Substitutions in an antibody Fv modelled against RsfS

The surface that the antibody covered on the bacterial ribosomal silencing factor RsfS comprised a largely hydrophobic face of beta sheet, a neighbouring helical segment and loops rich in aspartate. All structures were computed, and each effect on binding was a prediction drawn from the modelled interface, not a measurement.

The target sequence was: MTNLATKNSDNLREIILEGLSDGKASDLKVFEVRDLTTIADYMVIATGTSTRQVKALSQRVSTLVKDAGYLVHGIEGEIGYEWVLVDVGDVLVHIMHPDTRAFYQLERLWESHVGT

The starting Fv was: VH: DVQLQESGPSLVKPSQTLSLTCSVTGDPDSVQLWSWIRKFPGNRLEYMGYVFVYGAAYYNPSLKSRISITRDTSKNQYYLDLNSVTTEDTATYYCANESMKYWGQGTLVTVSA VL: DIVLTQSPATLSVTPGNSVSLSCRASQSIGDKLHWYQQKSHESPRLLIKYASTLESGIPSRFRGRGRGTRFRLSINSVETEDFGMYFCQQGLNRPFTFGGGTKLEIK

Predicted complex (target, then binder):
Amino acid sequence: MTNLATKNSDNLREIILEGLSDGKASDLKVFEVRDLTTIADYMVIATGTSTRQVKALSQRVSTLVKDAGYLVHGIEGEIGYEWVLVDVGDVLVHIMHPDTRAFYQLERLWESHVGT
Amino acid sequence: DVQLQESGPSLVKPSQTLSLTCSVTGDPDSVQLWSWIRKFPGNRLEYMGYVFVYGAAYYNPSLKSRISITRDTSKNQYYLDLNSVTTEDTATYYCANESMKYWGQGTLVTVSA
Amino acid sequence: DIVLTQSPATLSVTPGNSVSLSCRASQSIGDKLHWYQQKSHESPRLLIKYASTLESGIPSRFRGRGRGTRFRLSINSVETEDFGMYFCQQGLNRPFTFGGGTKLEIK
Repeated sequence: MTNLATKNSDNLREIILEGLSDGKASDLKVFEVRDLTTIADYMVIATGTSTRQVKALSQRVSTLVKDAGYLVHGIEGEIGYEWVLVDVGDVLVHIMHPDTRAFYQLERLWESHVGT
Repeated sequence: DVQLQESGPSLVKPSQTLSLTCSVTGDPDSVQLWSWIRKFPGNRLEYMGYVFVYGAAYYNPSLKSRISITRDTSKNQYYLDLNSVTTEDTATYYCANESMKYWGQGTLVTVSA
Repeated sequence: DIVLTQSPATLSVTPGNSVSLSCRASQSIGDKLHWYQQKSHESPRLLIKYASTLESGIPSRFRGRGRGTRFRLSINSVETEDFGMYFCQQGLNRPFTFGGGTKLEIK
């Protein structure tokens, strides 16, 4: 029997957002990207104020999505914790140190295509 | 629009590392993620992985012990390294953008003694 | 991995006639199916994303339908430029996987 909640990208998004918020991530942004890419439905960008918080947030997200029955397909950036990518399939989670986020400004591309 | 072009050796010996470059022109700042895909003889396609412009990557588990996807953003170039190749790695290799709408022309790599 | 099975393997058609190509997934993939065309000596070209959304610049004679495990690509009034290989790709689970292709050839 398929668990529809574990296959619904909106539910996955909400689990991740709650986990990041509970972990005190700052500047949390969500972009719906199905119209721009076939890689994922959502890009989530969050800031941890230190590399220690970036690590804690990435571990929190990974644990929460696994406990909810989702597969974590990959985690990259665990050496320096200035930028961690958690690939959960339909949702790509970017957890970034403030300096890294300000320098690369990843959300500017997605903001221009969201149609705000 | 972006333009992509793969480059690298057309012949690699078994046990060596296959190294390819994807060069991006046109509007390189409009794309944040690059994929590598290969097509085997007999028309079988395999998704190899992706890299974000800032170095975070995903790898197909079947390749994870052998693959590295990296980048040099100052050159707008994205790299594929595949270690310990065998004749079964003979394929046409493509890079593609994040929507997989824009693909390079492909480069045939033959692995042979 | 999710297996995609395309049929038929080869489809011969006279230009002007309509055709339909099949892709079946080994498990439900929702609408996470994409269609590509690859002509001889060219790279793949994205035709349809998310089962039914026509990519910009693709002629309206192409149409995708399906959800779950069964998907079809239709070409209304095939033109000579349409001959080549057609691949489906699932985007639900990593790694992404492709079907074995359908060759559309002139009769």

Numbering ran sequentially along each chain. Antibody residues are labelled VH or VL, and unlabelled residues belong to RsfS. Each candidate was made from, and compared with, the best design so far, called the template.

The first candidate combined VL H34K and VL R94S. VL His34 had rested against Thr38, while VL Arg94 had formed a salt bridge with Asp87, hydrogen-bonded to the backbone of Ile39 and Gly89, and lain against His73. The pair was predicted to be severely damaging, and no reliable complex emerged. Serine could hardly span the arginine's partners, although the new lysine may also have contributed.

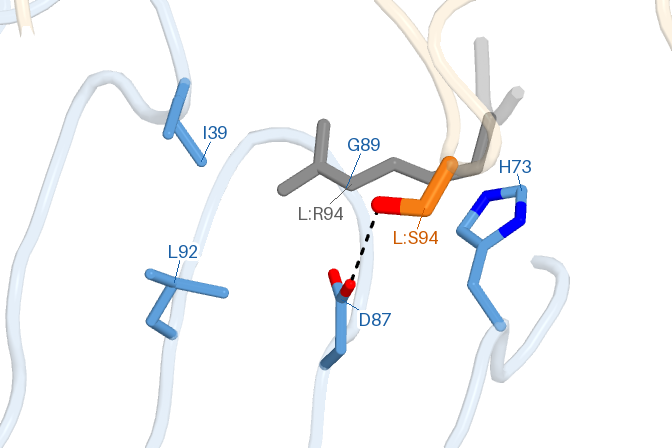
VL R94S beside Ile39, His73, Asp87 and Gly89, with the old side chain gray, the new one orange and target residues blue. Throughout, dashed lines are the polar contacts of just the one model drawn; a bond that most other predictions lack is treated as absent in the text.

VH A56I enlarged an alanine that touched Leu85 on the sheet. It was predicted to be tolerated, with no clear gain, and the template stayed. Isoleucine also reached Glu76 and Trp83, but contacts elsewhere slipped, including that of VH Phe52 with Leu92, perhaps cancelling the benefit.

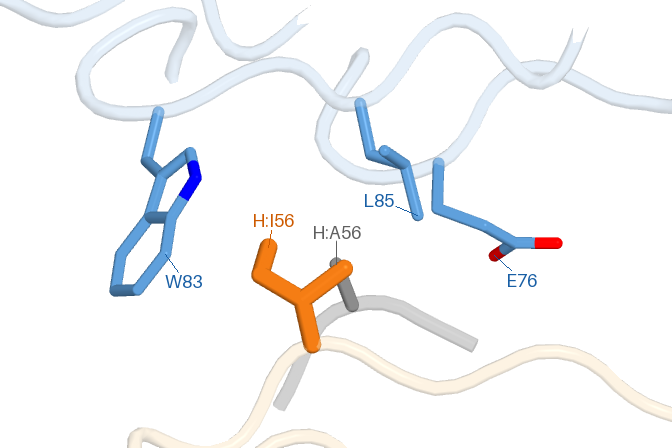
VH A56I with Glu76, Trp83 and Leu85.

Next came VH Y54I with VL K32R. The tyrosine had lain against Trp83, Tyr104 and Leu106 and hydrogen-bonded to the Tyr104 backbone; the lysine had paired with Asp41 and Asp90, close to the like-charged Arg34. Together the substitutions were predicted to be damaging. Arginine kept the salt bridges and isoleucine the hydrophobic neighbours, but the hydrogen bond disappeared. That loss, or a bulkier cation near Arg34, could have been responsible.

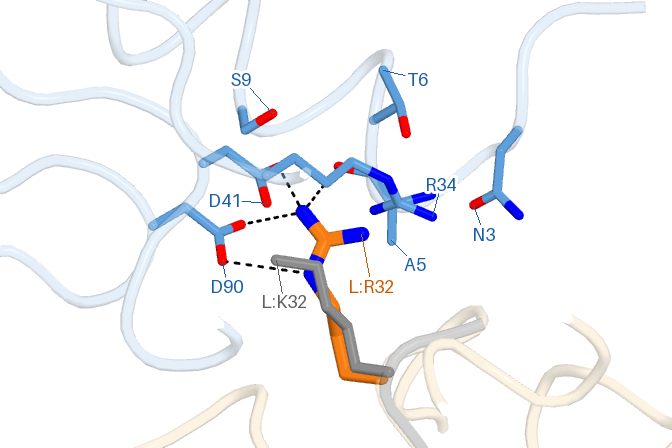
VL K32R with Arg34, Asp41 and Asp90.

VH L33I and VH Y50V replaced a leucine touching Ile39 and a tyrosine that covered Leu85 and hydrogen-bonded to Asp87. The prediction was that this was damaging. Isoleucine met Trp110 instead of Ile39, and valine made no lasting contact, probably because it was too short and lacked a hydroxyl.

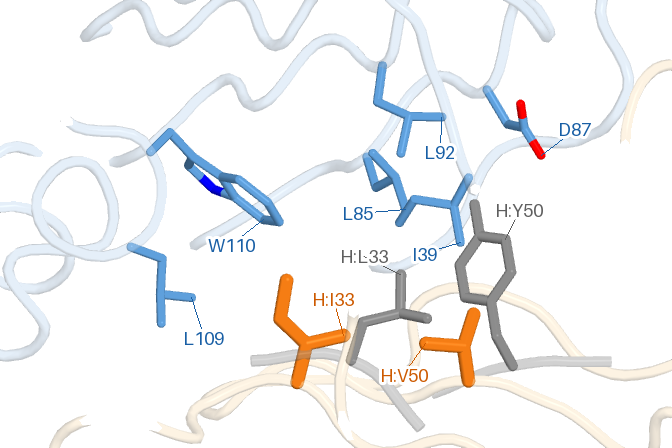
VH L33I and VH Y50V with Ile39, Leu85, Asp87 and Trp110.

In the third VH loop, E98Q was joined by K101Q. VH Glu98 had touched Thr37 and Trp110 and bonded to Thr37 through its backbone, whereas VH Lys101 had no persistent partner. This candidate was predicted to be strongly advantageous and became the template. Its contacts at both positions were unchanged and did not explain the gain. Removing an acid beside nonpolar Trp110 may have eased burial, but neither substitution was tested alone.

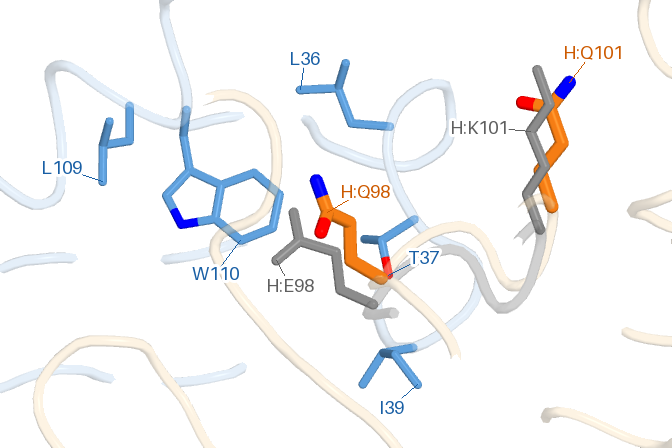
VH E98Q and VH K101Q with Thr37, Leu109 and Trp110.

VH Y54K was then paired with VL K32L. By now VH Tyr54 sat among Trp83, His94, Met96, Tyr104 and Leu106, hydrogen-bonded to His94, and VL Lys32 still bridged Asp41 and Asp90. The combination was predicted to be highly damaging, leaving the binding mode uncertain. It presumably mismatched both sites, offering charge to a hydrophobic pocket and hydrocarbon to carboxylates.

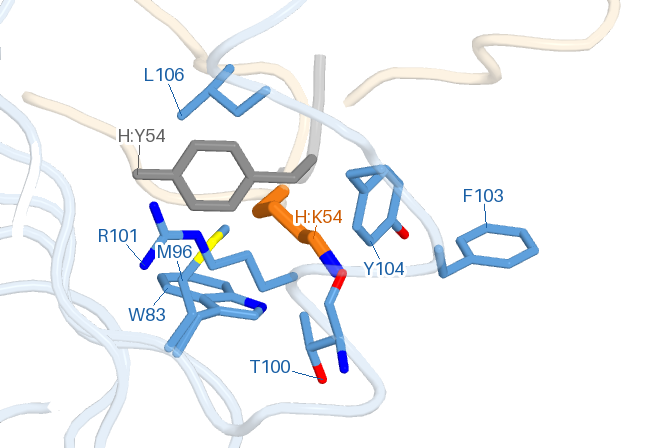
VH Y54K, laid onto the earlier design's pose, with Trp83, Met96, Tyr104 and Leu106.

Another candidate carried VH Y50F and VL K32F. The tyrosine had touched Ile39 and Leu85 and bonded to Asp87, and the lysine had served Asp41 and Asp90. A severely damaging effect was predicted, with no dependable docking arrangement. Phenylalanine could replace neither hydroxyl nor charge, so these aspartates probably lost their partners.

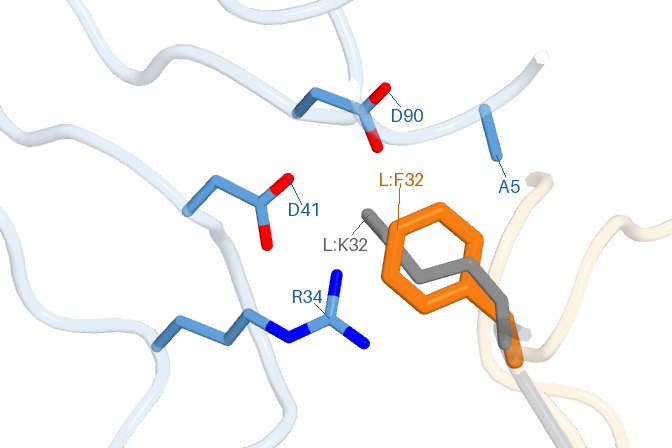
VL K32F with Arg34, Asp41 and Asp90.

VL N93D altered an asparagine with no stable target contact. The substitution was predicted to be advantageous and was carried forward. Aspartate only grazed His73, while VL Tyr50 lost touch with Thr38. A weak attraction to the histidine was conceivable, but the contacts offered little explanation.

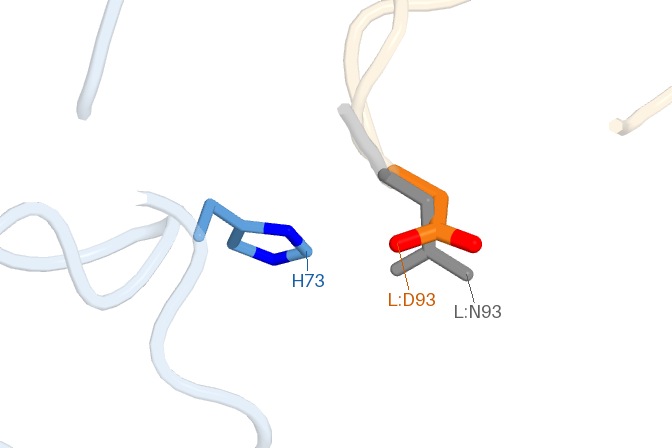
VL N93D with His73.

VH S30G and VH A57P replaced a serine that brushed Leu109 and an alanine whose backbone hydrogen-bonded to Glu76. They were predicted to be very damaging. Glycine made no lasting contact, and proline, which has no amide hydrogen, lost the bond and merely skimmed His73. VH Tyr50, Phe52 and Tyr54 also lost contacts with the sheet, suggesting a displaced loop.

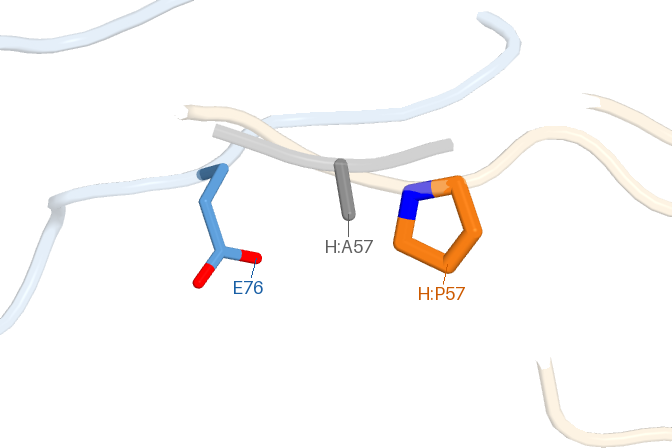
VH A57P with Glu76.

VH Q98N shortened the glutamine that lay against Trp110 and bonded through its backbone to Thr37. On its own, this was predicted to be damaging. The backbone bond survived but the Trp110 contact did not, implying that side-chain reach mattered here.

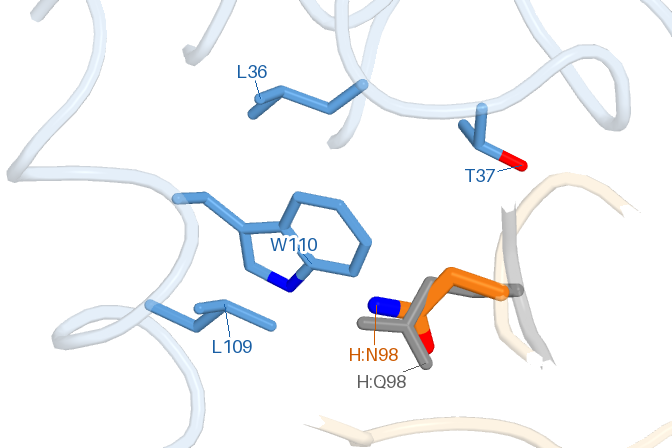
VH Q98N with Thr37 and Trp110.

VL Y50W was combined with VL R94H. The tyrosine had leaned on Arg34 and bonded to the Thr37 backbone; the arginine had linked Asp87, Ile39, Gly89 and His73. The result was predicted to be strongly damaging. Tryptophan touched Arg34 and Thr38 and bonded to the Arg34 backbone instead, while histidine retained only His73. Loss of the arginine's polar network was a plausible cause.

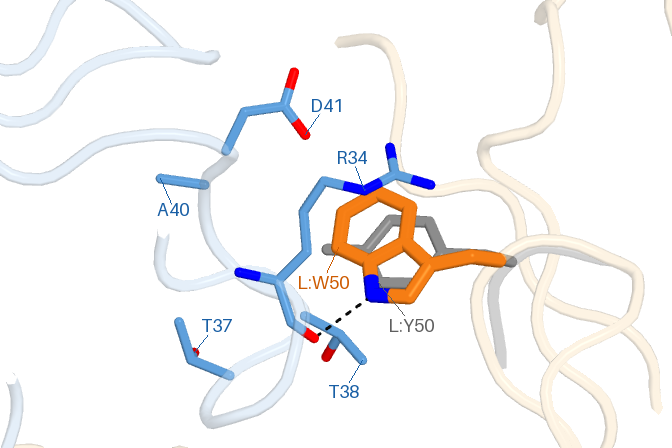
VL Y50W with Arg34, Thr37 and Thr38.

VH V31D and VH S99F changed peripheral residues, the valine just reaching Leu109 and the serine Leu36 and Thr37. Their joint effect was predicted to be highly damaging. Aspartate found no partner. Phenylalanine pressed against Asp35, Leu36 and Thr37, but VH Tyr54 lost contacts with Trp83 and Met96, so the added bulk may have shifted the Fv on the sheet.

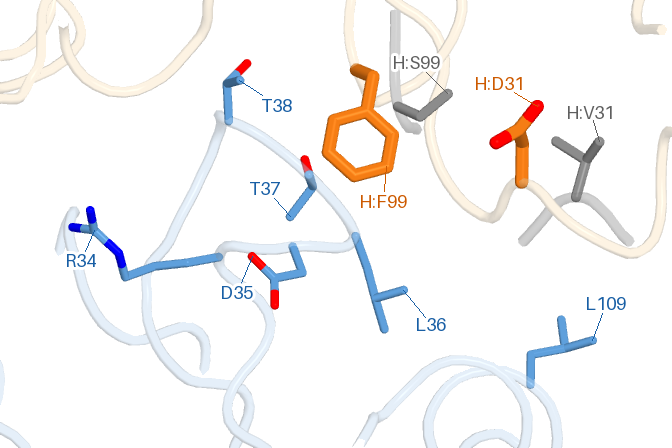
VH V31D and VH S99F with Asp35, Leu36, Thr37 and Leu109.

VL R94F alone replaced the arginine that engaged Asp87, His73 and the backbone of Ile39 and Gly89. It was predicted to be severely damaging, and the Fv could not be placed with confidence. This isolated the arginine's importance, most likely as a cation and hydrogen-bond donor, roles that phenylalanine cannot fill.

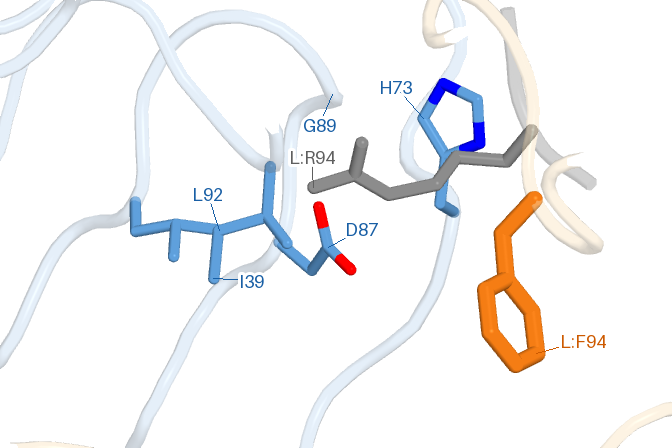
VL R94F with Ile39, His73, Asp87 and Gly89.

VH V31Y accompanied VL L92G. The valine had skimmed Leu109, and the leucine had rested on Ala5. Predicted to be advantageous, the pair entered the template. Tyrosine still only brushed Leu109 and glycine had no steady partner, but VL Tyr50 regained Thr38 and VL Lys32 no longer lay close to Arg34. Relief of that repulsion may have helped, though neither substitution could be credited individually.

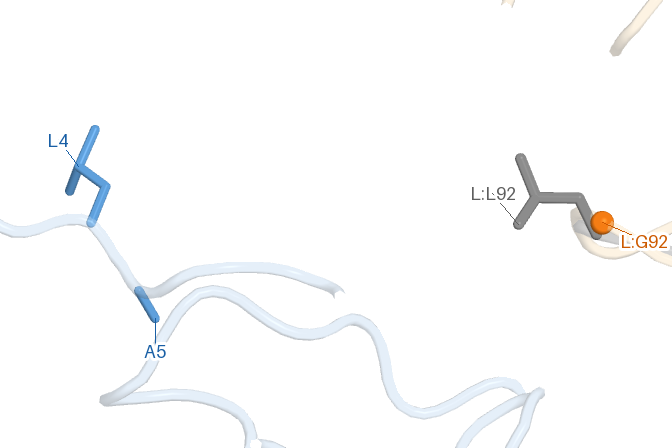
VL L92G with Leu4 and Ala5.

The reversion VH Y31V was coupled with VH Q98P. The tyrosine had lightly touched Leu109, and the glutamine had engaged Thr37 and Trp110. This candidate was predicted to be damaging. Valine lost Leu109, and proline kept the backbone bond but, like asparagine, missed Trp110. VL Lys32 also returned to the vicinity of Arg34; either effect could have contributed.

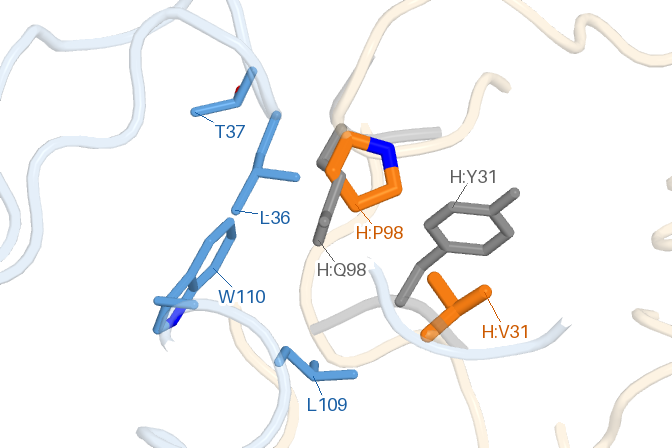
VH Y31V and VH Q98P with Thr37, Leu109 and Trp110.

VH Y59D and VL R94D replaced a tyrosine at the fringe of Glu76 and the arginine joining Asp87 to the Ile39 and Gly89 backbone. The prediction was for a strongly damaging effect. VH Asp59 lay near Glu76, VL Asp94 engaged only His73, and the bonds from VH Tyr50 to Asp87 and VH Ala57 to Glu76 broke. Repulsion by the acidic surface probably compounded the arginine's loss.

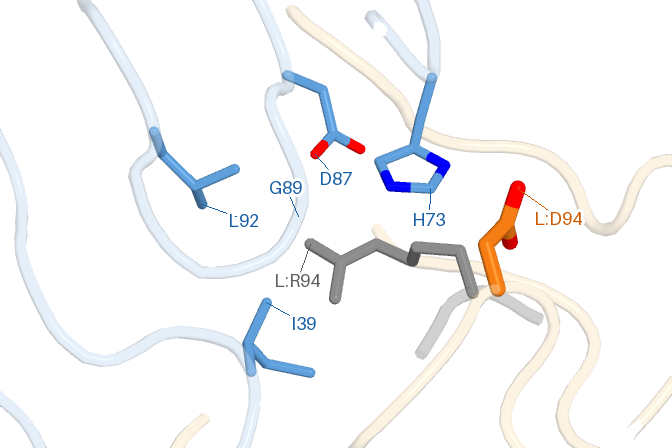
VL R94D with Ile39, His73, Asp87 and Gly89.

The best design carried VH V31Y, E98Q and K101Q with VL L92G and N93D. It had a confidently modelled interface and was predicted to be far better than the starting Fv.

Its sequence was: VH: DVQLQESGPSLVKPSQTLSLTCSVTGDPDSYQLWSWIRKFPGNRLEYMGYVFVYGAAYYNPSLKSRISITRDTSKNQYYLDLNSVTTEDTATYYCANQSMQYWGQGTLVTVSA VL: DIVLTQSPATLSVTPGNSVSLSCRASQSIGDKLHWYQQKSHESPRLLIKYASTLESGIPSRFRGRGRGTRFRLSINSVETEDFGMYFCQQGGDRPFTFGGGTKLEIK

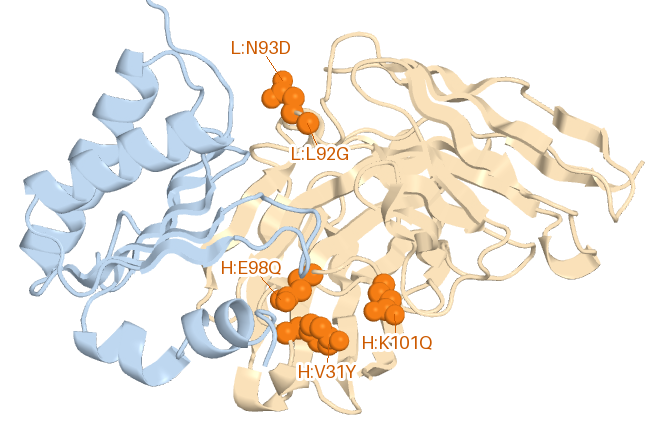
The final complex, with RsfS pale blue, the Fv pale orange and side chains differing from the start as orange spheres.

The predictions favoured arginine at VL 94, facing Asp87 and nearby backbone, and a side chain at VH 98 long enough to reach Trp110, with glutamine in the best design. Less directly, since the evidence came from paired substitutions, they favoured lysine at VL 32 for Asp41 and Asp90, tyrosines at VH 50 and 54 to combine packing with hydrogen bonding, and a free backbone amide at VH 57 for Glu76. VH Phe52 on the sheet and VH Leu33 and VL Phe96 on Ile39 completed the modelled hydrophobic core. The predictions discouraged leaving target aspartates unpartnered, setting acids against Glu76 or Asp87, putting charge into the Trp83 pocket, and adding bulk at VH 99 merely to gain contact.